The most distinctive residue at this site on the target, a PspA/IM30 family protein from Parabacteroides distasonis, was a helical glutamate that the starting nanobody met with serine hydroxyls and a phenylalanine ring.

Target sequence: MKKILSILRGKKQTERLSELRSQEIMRALDSALNNVEEQKVLADIRYHEEINNLGDDGVNYKSKINQLIEYKETIINADNTIQAINEIKKDLDSEVEDINP

Starting nanobody: QVQLQESGGGLVQAGGSLRLSCAASGSIFSLNIMGWYRQAPGKEREFVAGIFRSGSTLYADSVKGRFTISRDNAKNTVYLQMNSLKPEDTAVYYCAVGRATGINSRGYFVMSEEYWGQGTQVTVSS

That glutamate was E38, contacted by the binder's F52, S54 and S56 in CDR2. The target's hydrophobic V41, L42 and I45 lay against binder residues F52, L58, A100, I103 and F109. From CDR3, R99 formed a salt bridge with target E37, while the backbones of T101 and I103 hydrogen-bonded to target K40 and D44.

Numbering is sequential along each chain, and every substitution is in the binder. All structures and outcomes were computed, with predicted interfaces deciding each verdict and no assay behind them.

## Design 1: N32K, T101E

Combining N32K in CDR1 with T101E in CDR3 lowered predicted affinity. N32 had grazed target N34, E37 and E38, and T101 had made the backbone bond to K40. The variant could not be placed reliably on the target, so neither new charge could be singled out.

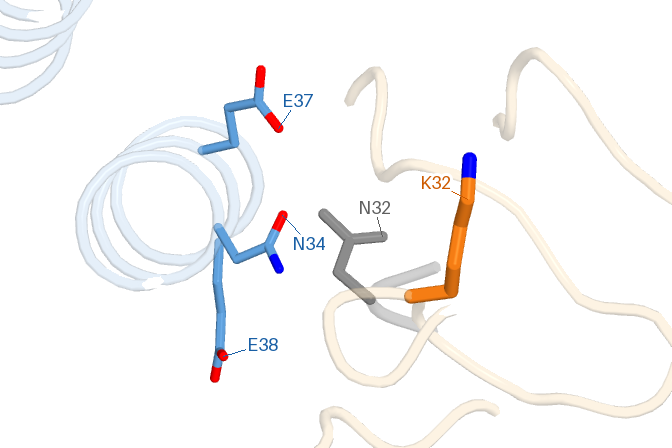
N32K laid onto the earlier pose near target N34, E37 and E38, with the old side chain gray, the new one orange and target residues blue. Throughout, dashed lines are the polar contacts of just the one model drawn; the description keeps to bonds found in a majority of the models.

## Design 2: S56T

With S56T in CDR2, computed binding went up. Threonine kept serine's hydrogen bond to target E38 and added contact with L42. A hydroxyl with an adjacent methyl plausibly suited this border between polar and hydrophobic surface. Elsewhere, binder F29 reached target R27 and F109 left I45. This became the working design.

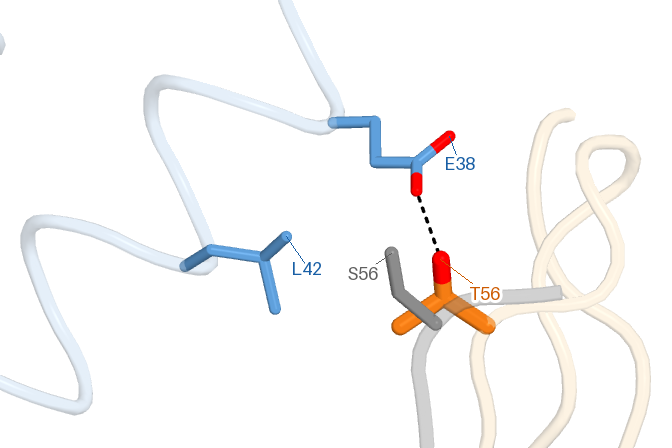
S56T beside target E38 and L42.

## Design 3: N32G

N32G ranked worse and was dropped. Asparagine had lightly touched target N34, E37 and E38, whereas glycine only brushed N34. Binder R53 gained contact with N34, but F52 lost L42. Removing the side chain may have left CDR1 looser.

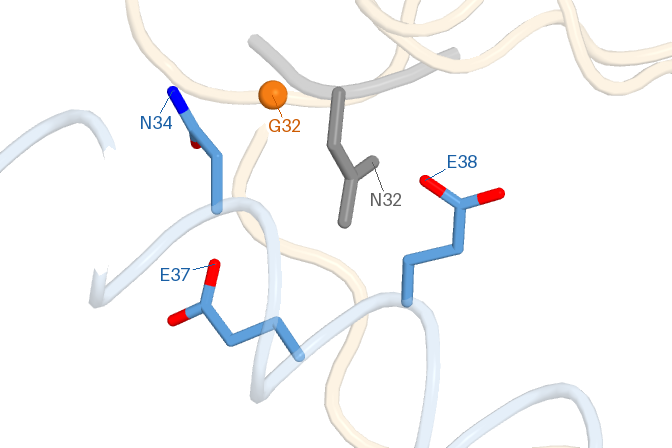
N32G near target N34, E37 and E38.

## Design 4: T57A, G107A

Predicted affinity was higher with T57A in CDR2 and G107A in CDR3. Neither position touched the target consistently before or after, and binder F29 lost target R27, so the contacts did not explain the gain. Alanine in place of glycine can stiffen a loop, but that remained a guess. Both substitutions entered the working design.

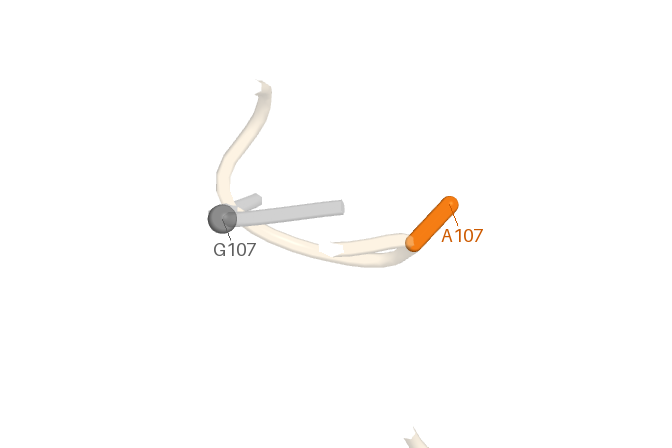
G107A, with the old binder laid onto the new pose and no target residue close enough to draw.

## Design 5: I33A

Computed binding went down with I33A in CDR1, which was set aside. Neither residue made steady target contact. Binder F29 and N32 gained contact with target R27 and N34 respectively, but I103 lost its backbone bond to D44. The effect was presumably indirect, and so could depend on the surrounding residues.

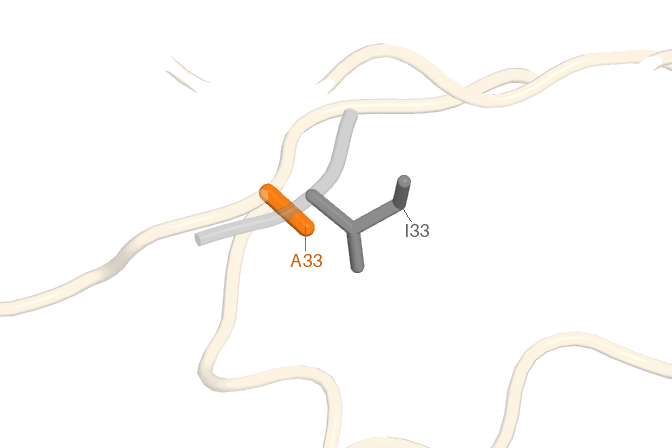
I33A, with no target residue close enough to draw.

## Design 6: F29S, N32S

The CDR1 pair F29S and N32S ranked about the same. F29 had rested against target D30 and S31, with a backbone bond to N34. S29 kept that bond, gave up S31 and hydrogen-bonded to D30. S32 settled against N34 and E37, hydrogen-bonding to the latter. Binder R53 gained target N34 while F52 lost L42, so gains and losses may have cancelled. The working design stayed unchanged.

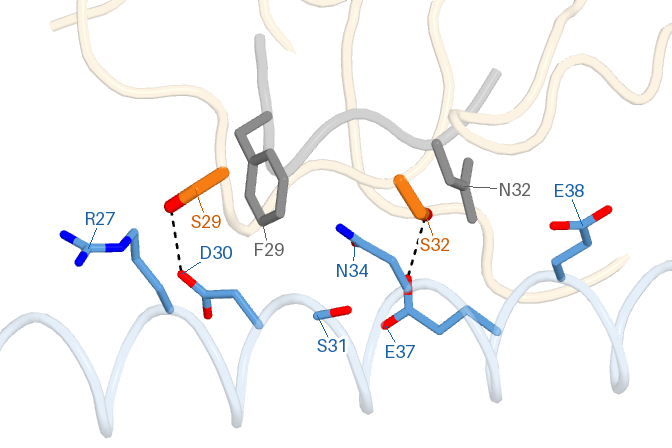
F29S and N32S near target D30, S31, N34 and E37.

## Design 7: F29S, T56S, L58N

F29S with the CDR2 substitutions T56S and L58N gave lower predicted affinity and was not kept. S29 retained only the backbone bond to target N34, and S56 still contacted E38 and L42. Leucine at 58 had covered L42 and I45, but asparagine reached only I45. A polar amide on that hydrophobic patch was a plausible cost, though the set also undid the favorable S56T.

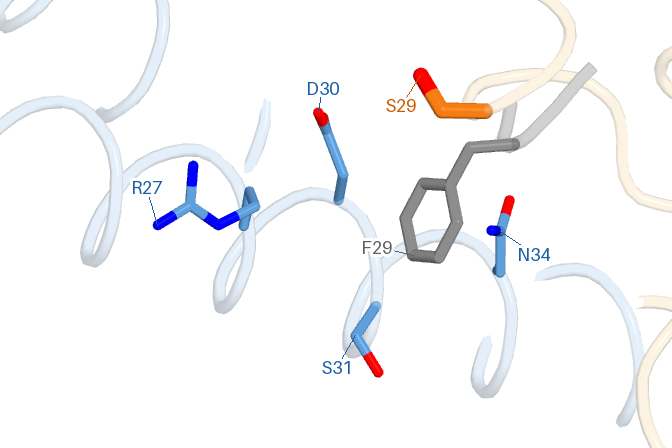
F29S near target R27, D30, S31 and N34.

## Design 8: S54K, Y108V

The variant with S54K in CDR2 and Y108V in CDR3 ranked worse. S54 had hydrogen-bonded to target E38, while lysine merely skimmed N35 and E38 and formed no salt bridge. Valine also lost the contact Y108 had made with target I45. Either loss could have mattered, and neither substitution was carried forward.

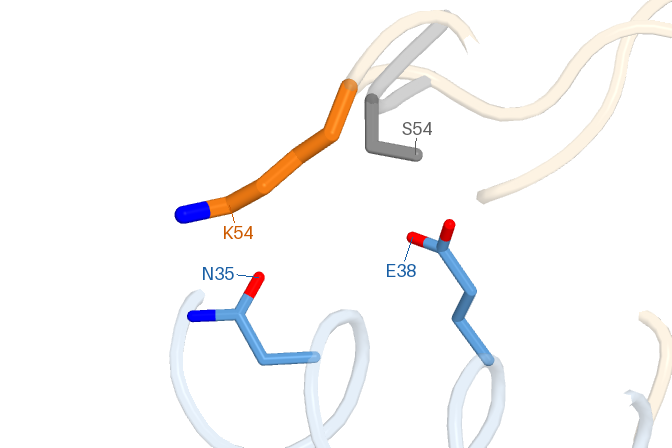
S54K near target N35 and E38.

## Design 9: F29L, F52L

F29L and F52L together sent computed binding down sharply and were discarded. L29 lost target D30, S31 and the backbone bond to N34, which it now only grazed. L52 still touched E38, V41 and L42, but neighboring binder T56 lost its hydrogen bond to E38. New contacts from S54's backbone to E38 and from A107 to target H48 did not compensate. The ring at 52 may have helped position CDR2, though its role was not isolated.

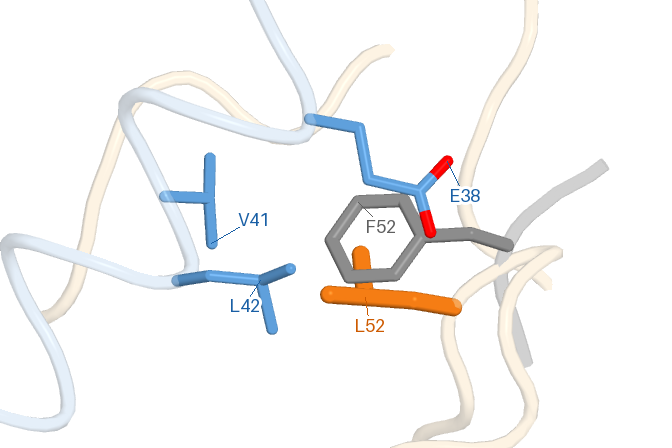
F52L against target E38, V41 and L42.

## Design 10: N32S

N32S alone left predicted affinity essentially unchanged. Serine replaced asparagine's glancing contacts with firmer contact at target N34 and a hydrogen bond to E37. Binder F52 and T56 both lost target L42, perhaps offsetting that gain. The working design was retained.

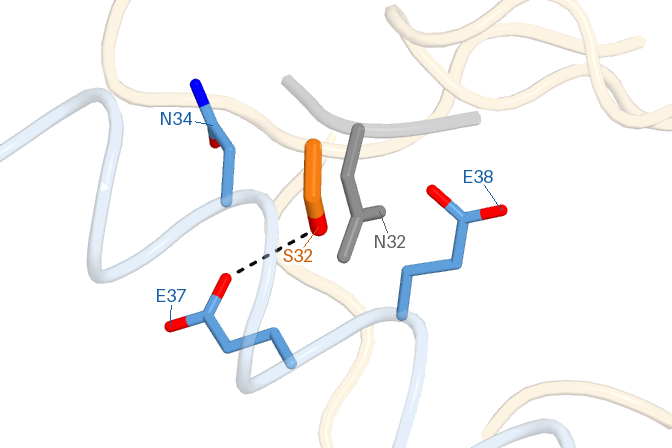
N32S beside target N34, E37 and E38.

## Design 11: F29G

On its own, F29G ranked worse and was left out. Glycine lost phenylalanine's contacts with target D30 and S31 and the backbone bond to N34, and binder F52 lost L42. Serine had preserved the N34 bond where leucine and glycine did not, suggesting that loop geometry mattered here more than bulk.

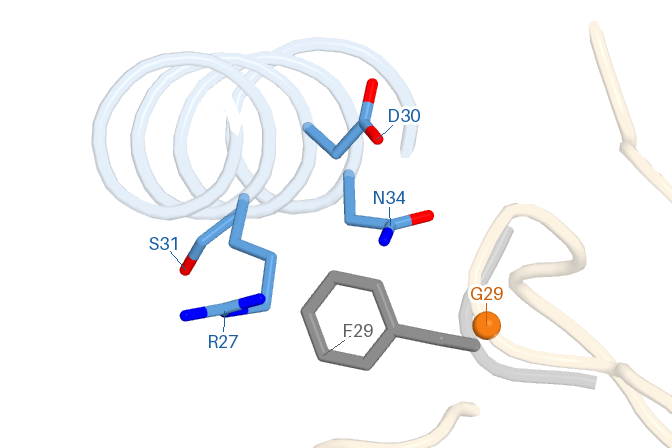
F29G near target R27, D30, S31 and N34.

## Design 12: S30R, S54I

Computed binding fell with S30R in CDR1 and S54I, so neither was kept. Serine at 30 had just grazed target N34, whereas arginine lay along D30 and L33, hydrogen-bonded to N34 and formed a salt bridge with E37. Isoleucine at 54 touched E38 but could not replace serine's hydrogen bond. Covering a carboxylate with a nonpolar group may have cost more than the arginine offered.

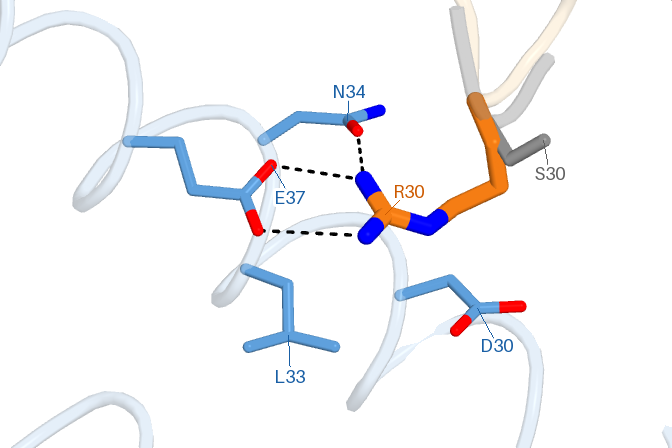
S30R beside target D30, L33, N34 and E37.

## Design 13: R53P, S54V

Predicted affinity was far lower with R53P and S54V in CDR2, and both were dropped. R53 had brushed target N34 and S54 had bonded to E38, but the variant had no dependable placement. Proline could have distorted the loop, and valine lacks the hydroxyl that served E38.

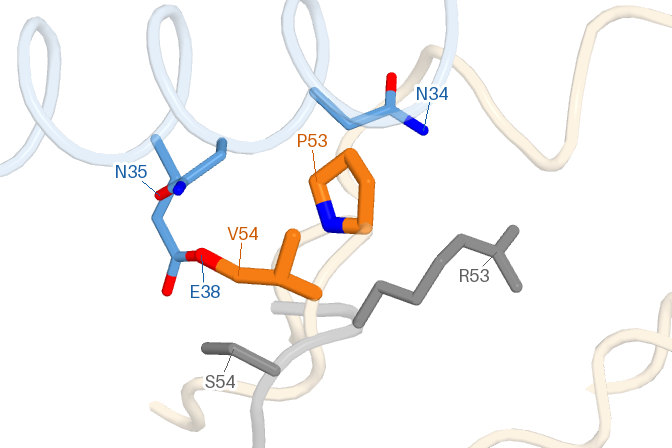
R53P and S54V near target N34, N35 and E38.

## Design 14: N32S, I33A, Y108Q

N32S, I33A and Y108Q together ranked better. S32 again touched target N34 and hydrogen-bonded to E37, A33 stayed off the interface, and Q108 gave up tyrosine's contact with I45. Binder F29 gained target R27 and A107 gained H48, while F52 and T56 lost L42.

Alone, N32S had been neutral and I33A unfavorable. The gain could have come from Y108Q or from the combination, and the contacts did not settle which. All three joined the working design.

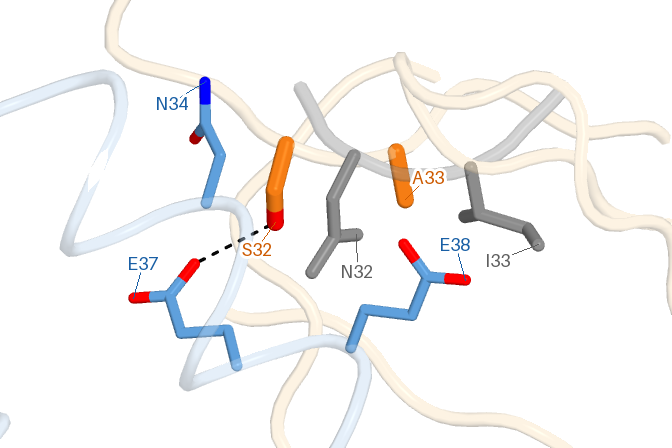
N32S and I33A, with target N34, E37 and E38.

## Design 15: S54Y, R99F, T101Y

S54Y plus the CDR3 substitutions R99F and T101Y drove computed binding far down. Y54 touched target E38 but bonded to it only through the backbone. F99 lost arginine's salt bridge to E37, and Y101 leaned on V41, which threonine had only skimmed. The binder shifted, and its F29 lost target R27, D30 and the bond to N34. Aromatic rings seemed poor replacements for the polar partners of these glutamates, and the set was discarded.

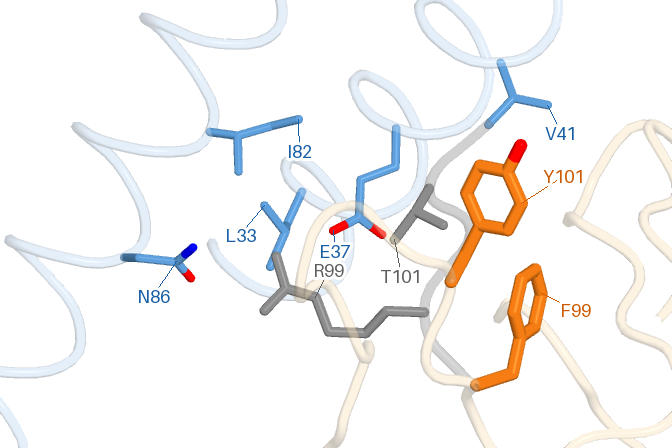
R99F and T101Y near target L33, E37, V41, I82 and N86.

## Design 16: R53I, A100G, G102N

R53I with A100G and G102N in CDR3 ranked worse and was not adopted. I53 lost arginine's faint contact with target N34, while positions 100 and 102 remained only loosely in touch with the helix. Binder T101 gained target E37, but F29 and I103 lost their backbone bonds to N34 and D44, and I103 left H48. Moving a glycine within CDR3 may have altered the loop's shape.

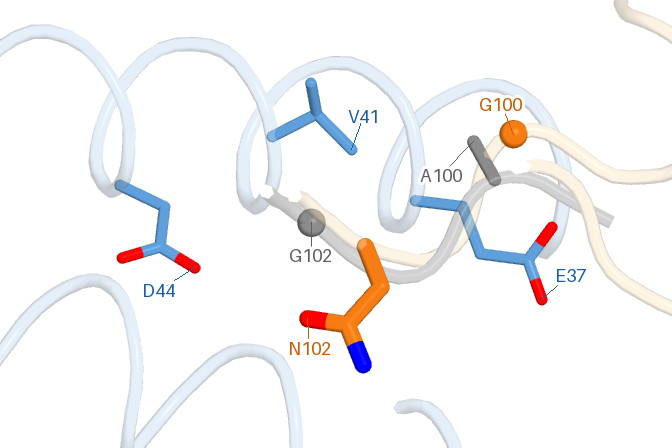
A100G and G102N near target E37, V41 and D44.

## Design 17: F29S, N104D

Predicted affinity rose with F29S and the CDR3 substitution N104D. S29 gave up phenylalanine's contacts with target R27 and S31, hydrogen-bonded to D30 and kept the backbone bond to N34. Binder S32 drew closer to target E37, and R53 to N34. Position 104 had no steady target contact before or after. Since F29S had brought no gain in earlier combinations, the credit could not go to serine alone. Both were kept.

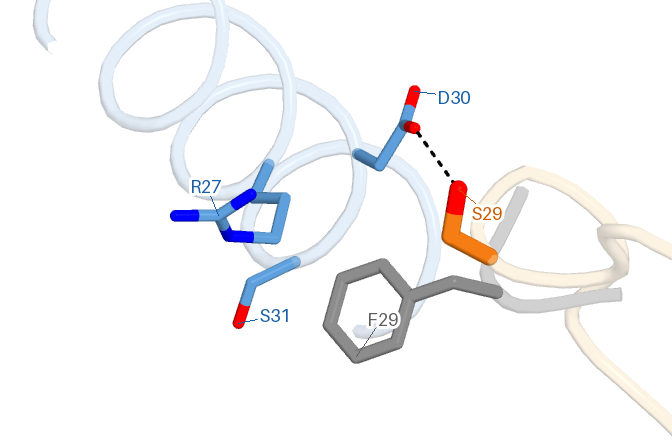
F29S beside target R27, D30 and S31.

## What the target wants

Design 17 was the overall best, ranking far better than the start with a confidently predicted interface. It carried F29S, N32S, I33A, S56T, T57A, N104D, G107A and Y108Q.

Final nanobody: QVQLQESGGGLVQAGGSLRLSCAASGSISSLSAMGWYRQAPGKEREFVAGIFRSGTALYADSVKGRFTISRDNAKNTVYLQMNSLKPEDTAVYYCAVGRATGIDSRAQFVMSEEYWGQGTQVTVSS

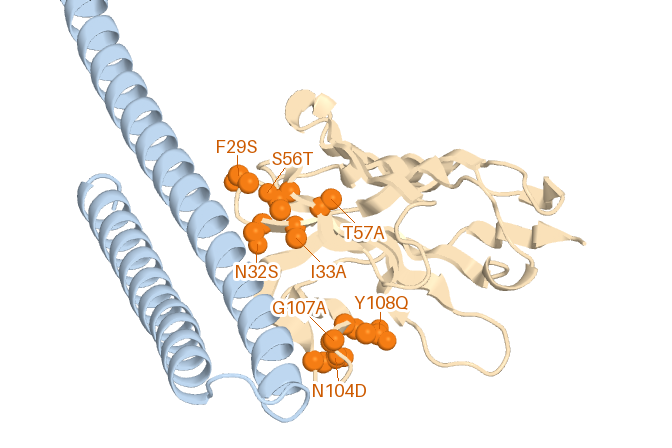
The final complex, with the target pale blue, the binder pale orange and side chains that differ from the start as orange spheres.

The predictions favored small hydroxyl side chains facing the target's acids, above all binder S54 and T56 at E38. Serines at 29 and 32 fitted D30 and E37, although neither was shown to help alone. R99 supplied the salt bridge to E37.

Farther along the helix, the favored design kept hydrophobic partners: F52 and F109 on target V41, L58 and I103 on I45, and I103 and A107 on H48. Backbone bonds from binder 29 to target N34 and from 103 to D44 were present in every improved design. Several retained substitutions made no steady contact, so loop residues off the interface also seemed to matter.

The predictions argued against glycine at 29 or 32. Every design that replaced S54 also ranked worse, as did those that replaced F52, L58 or R99, although each of these carried other substitutions too.